# Side-chain swaps in a minibinder against S-adenosyl-L-homocysteine hydrolase

The starting design was an 83-residue minibinder that laid two of its three helices against a largely helical patch of S-adenosyl-L-homocysteine hydrolase from Novosphingobium. All structures and outcomes described here were computed, and none was confirmed by experiment.

Target sequence, possibly a single domain: MRKVAGARKALPRLAGVLACGLFIATRMSQAAAMPTVDGAEQLHRLDVMLQVTSKHCSGSSSDFRSAYAAFSQAHRSAIAKAAQQLRAQLVQRHGSIAAASAFERMNARLAAQYRGGHPWLDCEELQTVTRGLAMVQGSATLIEAADQILPKRQATRFATTRD

Starting binder: MKKKKKKKRFKKIAAIFFKLLLIFLRILRKNYKKKGGKGRKKSRKLFELFESLFDKFIEFKKNPKKVEELAEEFAERLEELAD

Predicted structure:
């Protein structure tokens, strides 16, 4: 049995901050009215962010396109389902003809948002995080990780529109 | 039944790995806020420790008999490096 005494105490400040974030998420889930919309959008946003930032970082010493490929392969079905659900929501809101261009405009907006990189993760950090995300088990768990990585969005019933 | 027991063990290890990933993300966000920008100063030991978990997690997937105690030890070491 390994020595446990060598382990130092956990940082109370770090645990306290993240516990508060979890606390808020628990209260929001009580509203249940939009869980699938938020989940599909978050997963789609994560995928676009990793794809775009991997291209941005491809000129650096931390080119993580292979890590993105592993992530994409590991979560292929979940990512495809998320995009399909998001398209279906756009069809419901805009009709089938307008939905395709709305989806393209959303993707263009996401790509523009991350063309210069991630707001607080640099290329080396993105590489390590992307490798970790490829190993996450289950789409619900992956969406929870996405909530920690993606910038906060204004919570509205029209969050999936082209804004 | 050995197959069912291996599946249960793998699920437990995967959950621990996810918890470690969340801790790593919390540390990265804290370092960004504390240092006033991306990539200003990085803990080499933090990255090496977390990346060593990838190899061990892959090994656990191939041979799920490895103990969760190693993952607990890694979580404690990650917390130490966060300070």
């Amino acid at each position: 049995m390994r020595k446990v005494a060598g382990a130092r105490k956990a940082l109370p400040r770090l645990a306290g901050v993240l516990a508060c974030g979890l606390f808020i998420a628990t209260r929001m889930s009580q509203a249940a009215a939009m869980p699938t919309v938020d989940g599909a959008e978050q997963l789609h946003r994560l995928d676009v962010m990793l794809q775009v930032t991997s291209k941005h970082c491809s000129g650096s010493s931390s080119d993580f396109r292979s890590a993105y490929a592993a992530f994409s392969q590991a979560h292929r079905s979940a990512i495809a389902k998320a995009a399909q659900q998001l398209r279906a929501q756009l069809v419901q809101r805009h009709g089938s003809i307008a939905a395709a261009s709305a989806f393209e405009r959303m993707n263009a907006r996401l790509a523009a948002q991350y063309r210069g990189g991630h707001p607080w993760l640099d290329c080396e950090e993105l590489q390590t995080v992307t490798r970790g995300l490829a190993m996450v088990q289950g789409s619900a768990t992956l969406i929870e990780a996405a909530d920690q990585i993606l910038p906060k969005r204004q919570a509205t019933r029209f969050a999936t529109t082209r804004d | 039944m050995k197959k069912k027991k291996k599946k249960k063990r793998f699920k437990k290890i995967a959950a621990i790995f996810f918890k470690l990933l969340l801790i790593f993300l919390r540390i990265l966000r804290k370092n960004y806020k504390k240092k006033g920008g991306k990539g200003r100063k990085k803990s080499r030991k933090l990255f090496e420790l977390f990346e060593s978990l990838f190899d061990k997690f892959i090994e656990f997937k191939k041979n799920p008999k490895k103990v969760e105690e190693l993952a607990e030890e890694f979580a404690e070491r990650l917390e130490e490096l966060a300070d």

On the binder's first helix, Phe18, Leu21, Leu22 and Leu25 covered a surface that included target Val129, Gly132, Val136, Ala145 and Ile149, while Arg29 and Tyr32 rested on target Trp120. The second helix ran across target Glu124, Thr128 and Met135. Each variant was compared with the parent sequence, meaning the best design at that point. Swaps always refer to the binder.

(1) The swaps p.Lys33Leu and p.Phe47Leu replaced a lysine with no stable contact and a second-helix ring lying on target Glu124, Glu125 and Thr128. Predicted affinity decreased. Leu47 kept those partners, but the binder shifted and its Lys38 lost contact with target His118, Trp120 and Leu121. The larger ring may have seated the helix better.

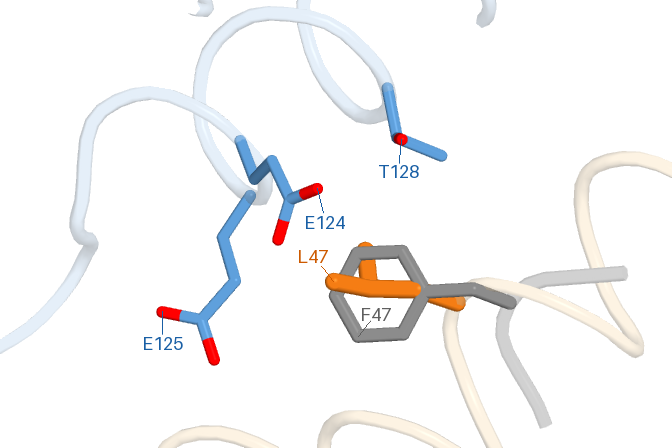
The swap p.Phe47Leu beside target Glu124, Glu125 and Thr128, with the old side chain gray, the new one orange and target residues blue. The close-ups each come from a single predicted structure, whose polar contacts are dashed; only those that persist from model to model count as bonds in the text.

(2) Binder Glu51, hydrogen-bonded to target Thr128, underwent p.Glu51His, alongside p.Glu80Tyr outside the interface. The calculation disfavored the pair. His51 preserved the bond, and binder Asp55 gained a salt bridge to target Arg131, so the contacts did not explain the decline.

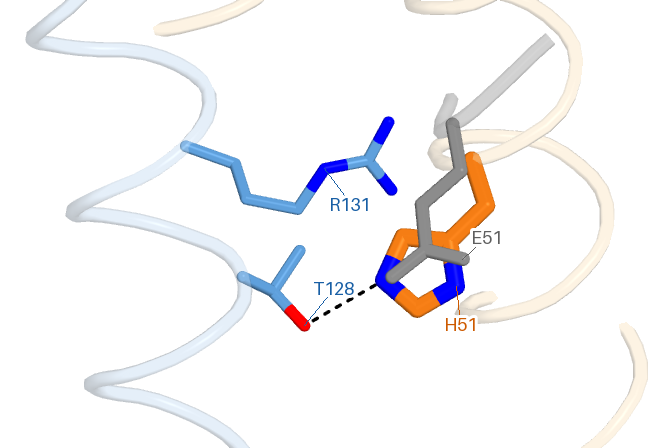
The swap p.Glu51His with target Thr128 and Arg131.

(3) This variant combined p.Leu25Asp, at a leucine nestled against target Val129 and Ile149, with p.Glu73Gln at a noncontacting third-helix site. It was predicted to be severely damaging. No reliable binding arrangement emerged, probably because burying a carboxylate among hydrophobic side chains strips it of water without compensation.

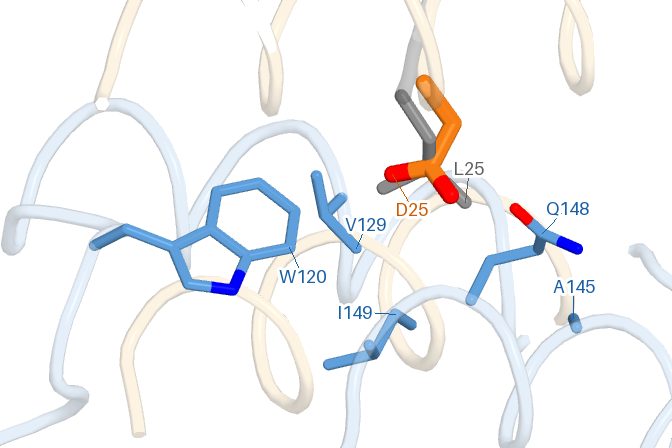
The swap p.Leu25Asp, overlaid on the parent's pose, near target Val129, Ala145 and Ile149.

(4) The third-helix swaps p.Glu73Trp and p.Glu79Gln removed two glutamates, neither in lasting contact with the target. Predicted affinity decreased sharply. Gln79 reached target Leu14 in a shifted pose, while the first helix lost contacts with target Glu125, Val129 and Glu144. Remote changes apparently disturbed the main interface.

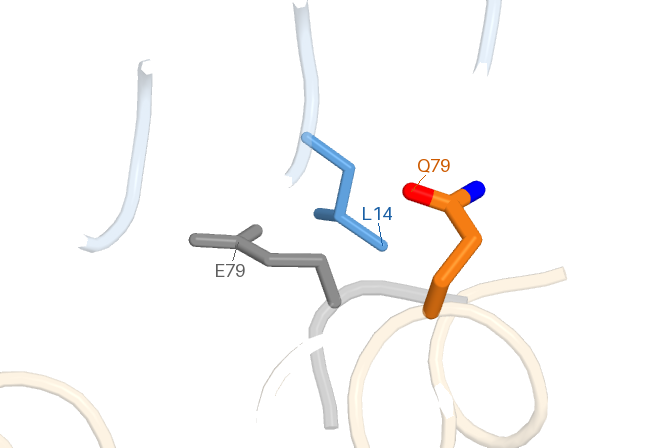
The swap p.Glu79Gln beside target Leu14, with the old binder overlaid on the new pose.

(5) Here p.Glu51Asp shortened the side chain bonded to target Thr128, and p.Ala82Leu enlarged one with no target partner. The variant was strongly disfavored by the calculation. Asp51 kept the bond and added a salt bridge to target Arg131, but the binder moved and its Phe17 left target Gly132 and Met135. Lost packing may have outweighed the new ion pair.

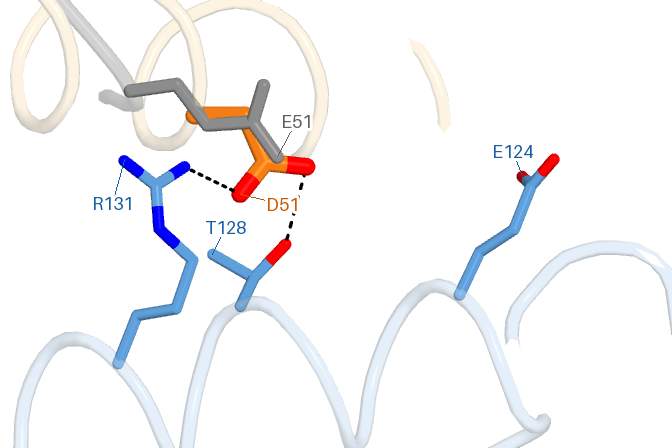
The swap p.Glu51Asp among target Glu124, Thr128 and Arg131.

(6) Two interface rings were changed by p.Phe18Asn and p.Phe54Tyr. Phe18 had covered target Val136, Thr141, Glu144 and Ala145, and Phe54 target Thr128, Arg131, Gly132 and Met135. The pair was predicted to strengthen binding, and this variant became the parent sequence. Asn18 hydrogen-bonded to target Thr141 and the Gln137 backbone, while Tyr54 kept all its partners except Thr128. The binder also shifted, bringing its Leu21 onto target Val136. A small amide plausibly suited this polar loop edge, although neither swap was tested alone.

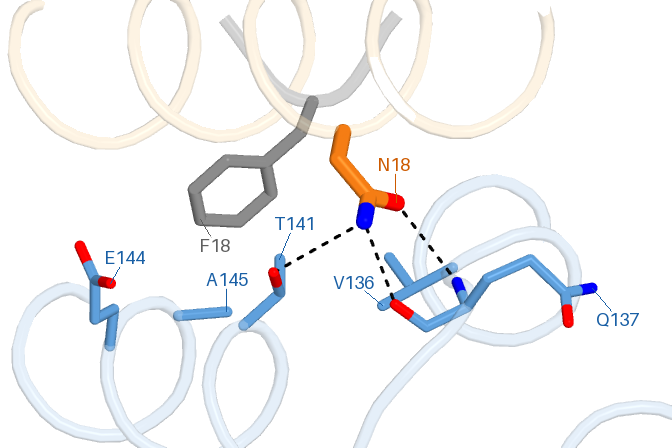
The swap p.Phe18Asn with target Val136, Gln137, Thr141, Glu144 and Ala145.

(7) The swap p.Tyr32Lys replaced a ring resting on target Trp120, and p.Asp83Asn altered the binder's noncontacting last residue. The combination was predicted to be tolerated, with essentially no change, and was not retained. Lys32 still lay against Trp120 and formed a salt bridge with target Glu125, perhaps merely offsetting the loss of the ring.

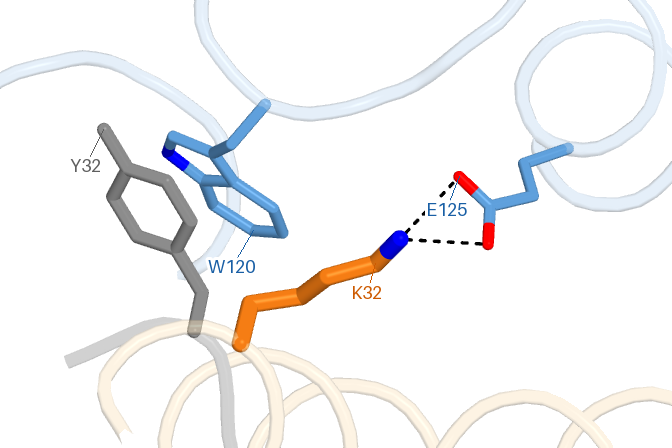
The swap p.Tyr32Lys near target Trp120 and Glu125, with the old binder overlaid on the new pose.

(8) The swaps p.Asn18Gln, p.Phe47Lys and p.Phe57Trp came together. In the parent sequence, Asn18 bonded to target Gln137 and Thr141, Phe47 touched target Leu121, Glu125, Thr128 and Val129, and Phe57 met target Met135. A large decrease in predicted affinity followed. Gln18 and Trp57 kept their partners, whereas Lys47 paired with target Glu124 but lost Leu121, Glu125 and Val129. That forfeited packing was a likely contributor.

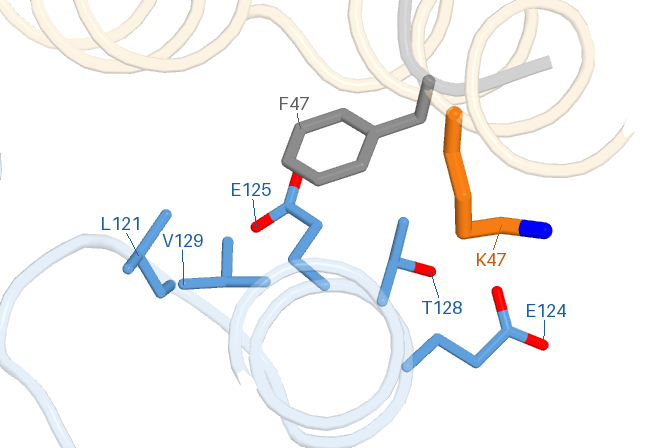
The swap p.Phe47Lys amid target Leu121, Glu124, Glu125, Thr128 and Val129.

(9) With p.Asn18Glu, p.Tyr32Lys and p.Ile58Val, the variant altered the loop-binding amide and residues touching target Trp120 and Met135, respectively. It was predicted to weaken binding. Glu18 kept both hydrogen bonds, but Val58 only grazed Met135, and binder Leu21 lost target Gly132 and Val136. Since Lys32 had appeared tolerable, the other two swaps were the likelier causes.

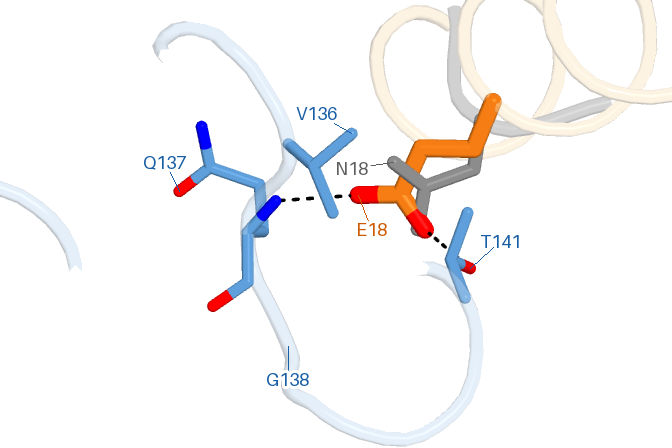
The swap p.Asn18Glu beside target Val136, Gln137, Gly138 and Thr141.

(10) On the first helix, p.Leu20Ala trimmed a noncontacting residue, while p.Leu28Met and p.Tyr32Lys replaced two neighbors of target Trp120. The calculation disfavored this set. Lys32 stayed on Trp120, but Met28 lay on target Glu125 instead, and binder Arg26 lost its salt bridge to target Glu144. Either loss could have contributed.

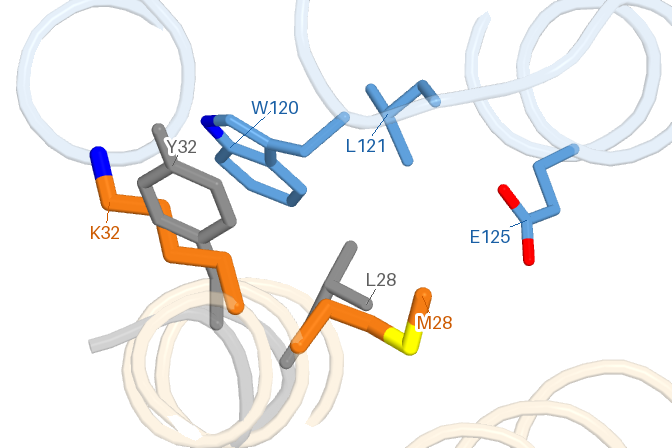
The swaps p.Leu28Met and p.Tyr32Lys around target Trp120, Leu121 and Glu125.

(11) This variant carried p.Arg26Met, p.Arg40Leu and p.Phe50His. Arg26 had paired with target Glu144 and touched Gln148, Arg40 had brushed target Trp120 and Glu125, and Phe50 had covered target Thr128 and Gly132. Binding was predicted to weaken greatly. Met26 retained only Gln148, His50 retained only Thr128, and Leu40 scarcely reached Glu125. Losing both a salt bridge and cover over the glycine probably mattered.

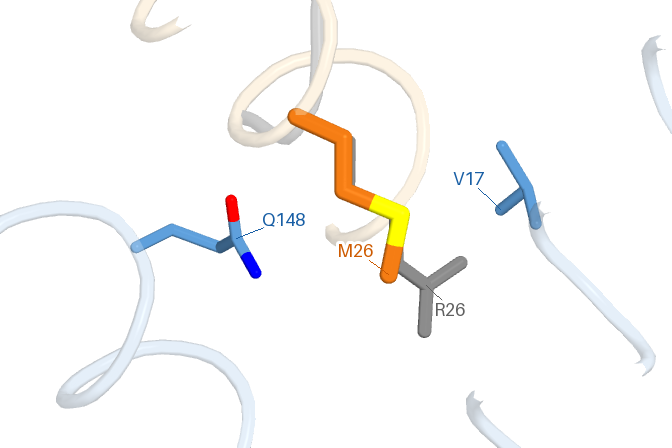
The swap p.Arg26Met with target Val17 and Gln148, the old binder overlaid on the new pose.

(12) The swaps p.Leu25Tyr and p.Phe50Leu enlarged the leucine on target Val129, Ala145 and Gln148 and removed the ring over target Thr128 and Gly132. Predicted affinity decreased. Tyr25 added target Leu133, Ile149 and a hydrogen bond to the Val129 backbone, yet binder Leu21 lost Leu133 and Val136, and Leu50 missed Gly132. The tyrosine may have gained its contacts at a neighbor's expense.

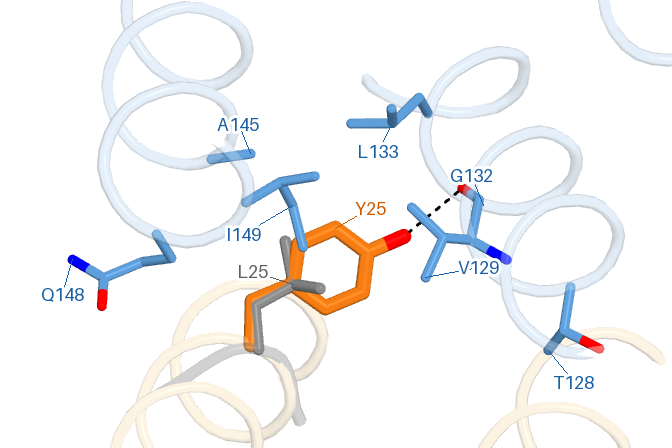
The swap p.Leu25Tyr among target Val129, Leu133, Ala145, Gln148 and Ile149.

(13) Partners of target Trp120 and Thr128 were exchanged through p.Tyr32Arg and p.Glu51Tyr, respectively. The result was predicted to be damaging. Both new residues maintained those contacts, and a like-charge encounter with target Glu124 disappeared, so local contacts offered no explanation. Farther away, binder Arg26 lost its salt bridge to target Glu144.

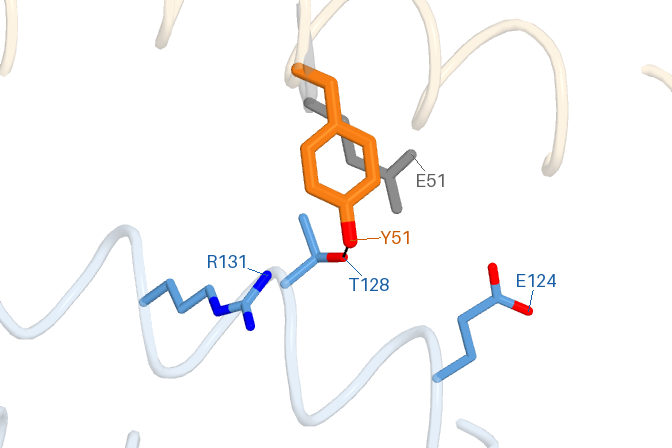
The swap p.Glu51Tyr near target Glu124, Thr128 and Arg131.

(14) The swaps p.Leu21Asn, p.Leu22His and p.Leu25Val replaced three first-helix leucines whose target partners included Val129, Leu133, Val136 and Ala145. The calculation heavily disfavored the variant and could not place it reliably on the target. Two polar residues and a shorter side chain presumably removed too much hydrophobic surface at once.

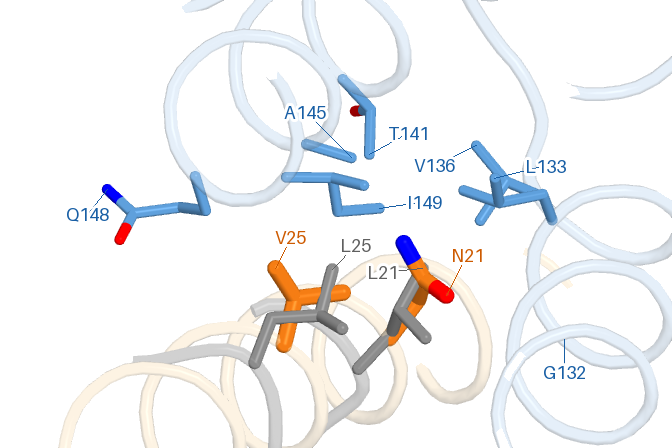
The swaps p.Leu25Val and p.Leu21Asn with target Gly132, Leu133, Val136, Ala145 and Ile149.

(15) The first helix received p.Ala14Gln, p.Ile16Asp and p.Leu22Ala. Ala14 had touched target Gln137, Ile16 had no regular partner, and Leu22 had met target Thr141, Glu144 and Ala145. The combination was predicted to be advantageous and was carried forward. Gln14 kept Gln137 and hydrogen-bonded to the target Met135 backbone, Asp16 stayed outside the interface, and Ala22 touched only Glu144. Binder Arg29 gained a bond to the target Asp147 backbone, although binder Asn18 lost its bond to Thr141. The new backbone bonds may have helped, but no single swap could be credited.

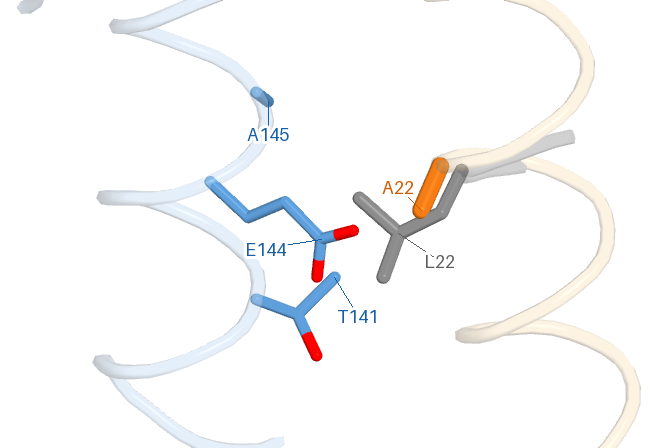
The swap p.Leu22Ala beside target Thr141, Glu144 and Ala145.

The best design overall was variant 15, which carried p.Ala14Gln, p.Ile16Asp, p.Phe18Asn, p.Leu22Ala and p.Phe54Tyr. Its predicted affinity was far above that of the starting design, and its interface was modelled with confidence.

Final binder: MKKKKKKKRFKKIQADFNKLLAIFLRILRKNYKKKGGKGRKKSRKLFELFESLYDKFIEFKKNPKKVEELAEEFAERLEELAD

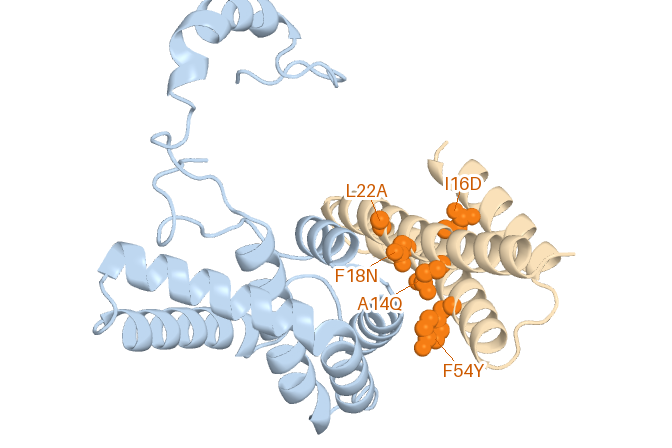
The final complex, with the target pale blue, the binder pale orange and side chains differing from the start as orange spheres.

Because every variant combined swaps, preferences at single positions remained inferences. The predictions favored a hydrophobic center, with binder Leu21 on target Gly132, Leu133 and Val136, and binder Leu25 on target Val129, Ala145 and Ile149. Beside it, they favored rings at binder positions 47, 50 and 54, covering the target helix from Glu125 to Met135, with binder Glu51 bonded to Thr128 and binder Phe17, Phe57 and Ile58 gathered around Met135.

At the edges, the favored design used neutral amides at binder positions 14 and 18 to bond with the target backbone, and alanine sufficed at 22. It kept arginines at 26, 29 and 40, the last paired with target Asp122 and Glu125, while binder Leu28 and Tyr32 covered target Trp120. The predictions argued against polar residues at 21 or 25, against removing the rings at 47 or 50, and against accepting a new salt bridge at the price of established packing.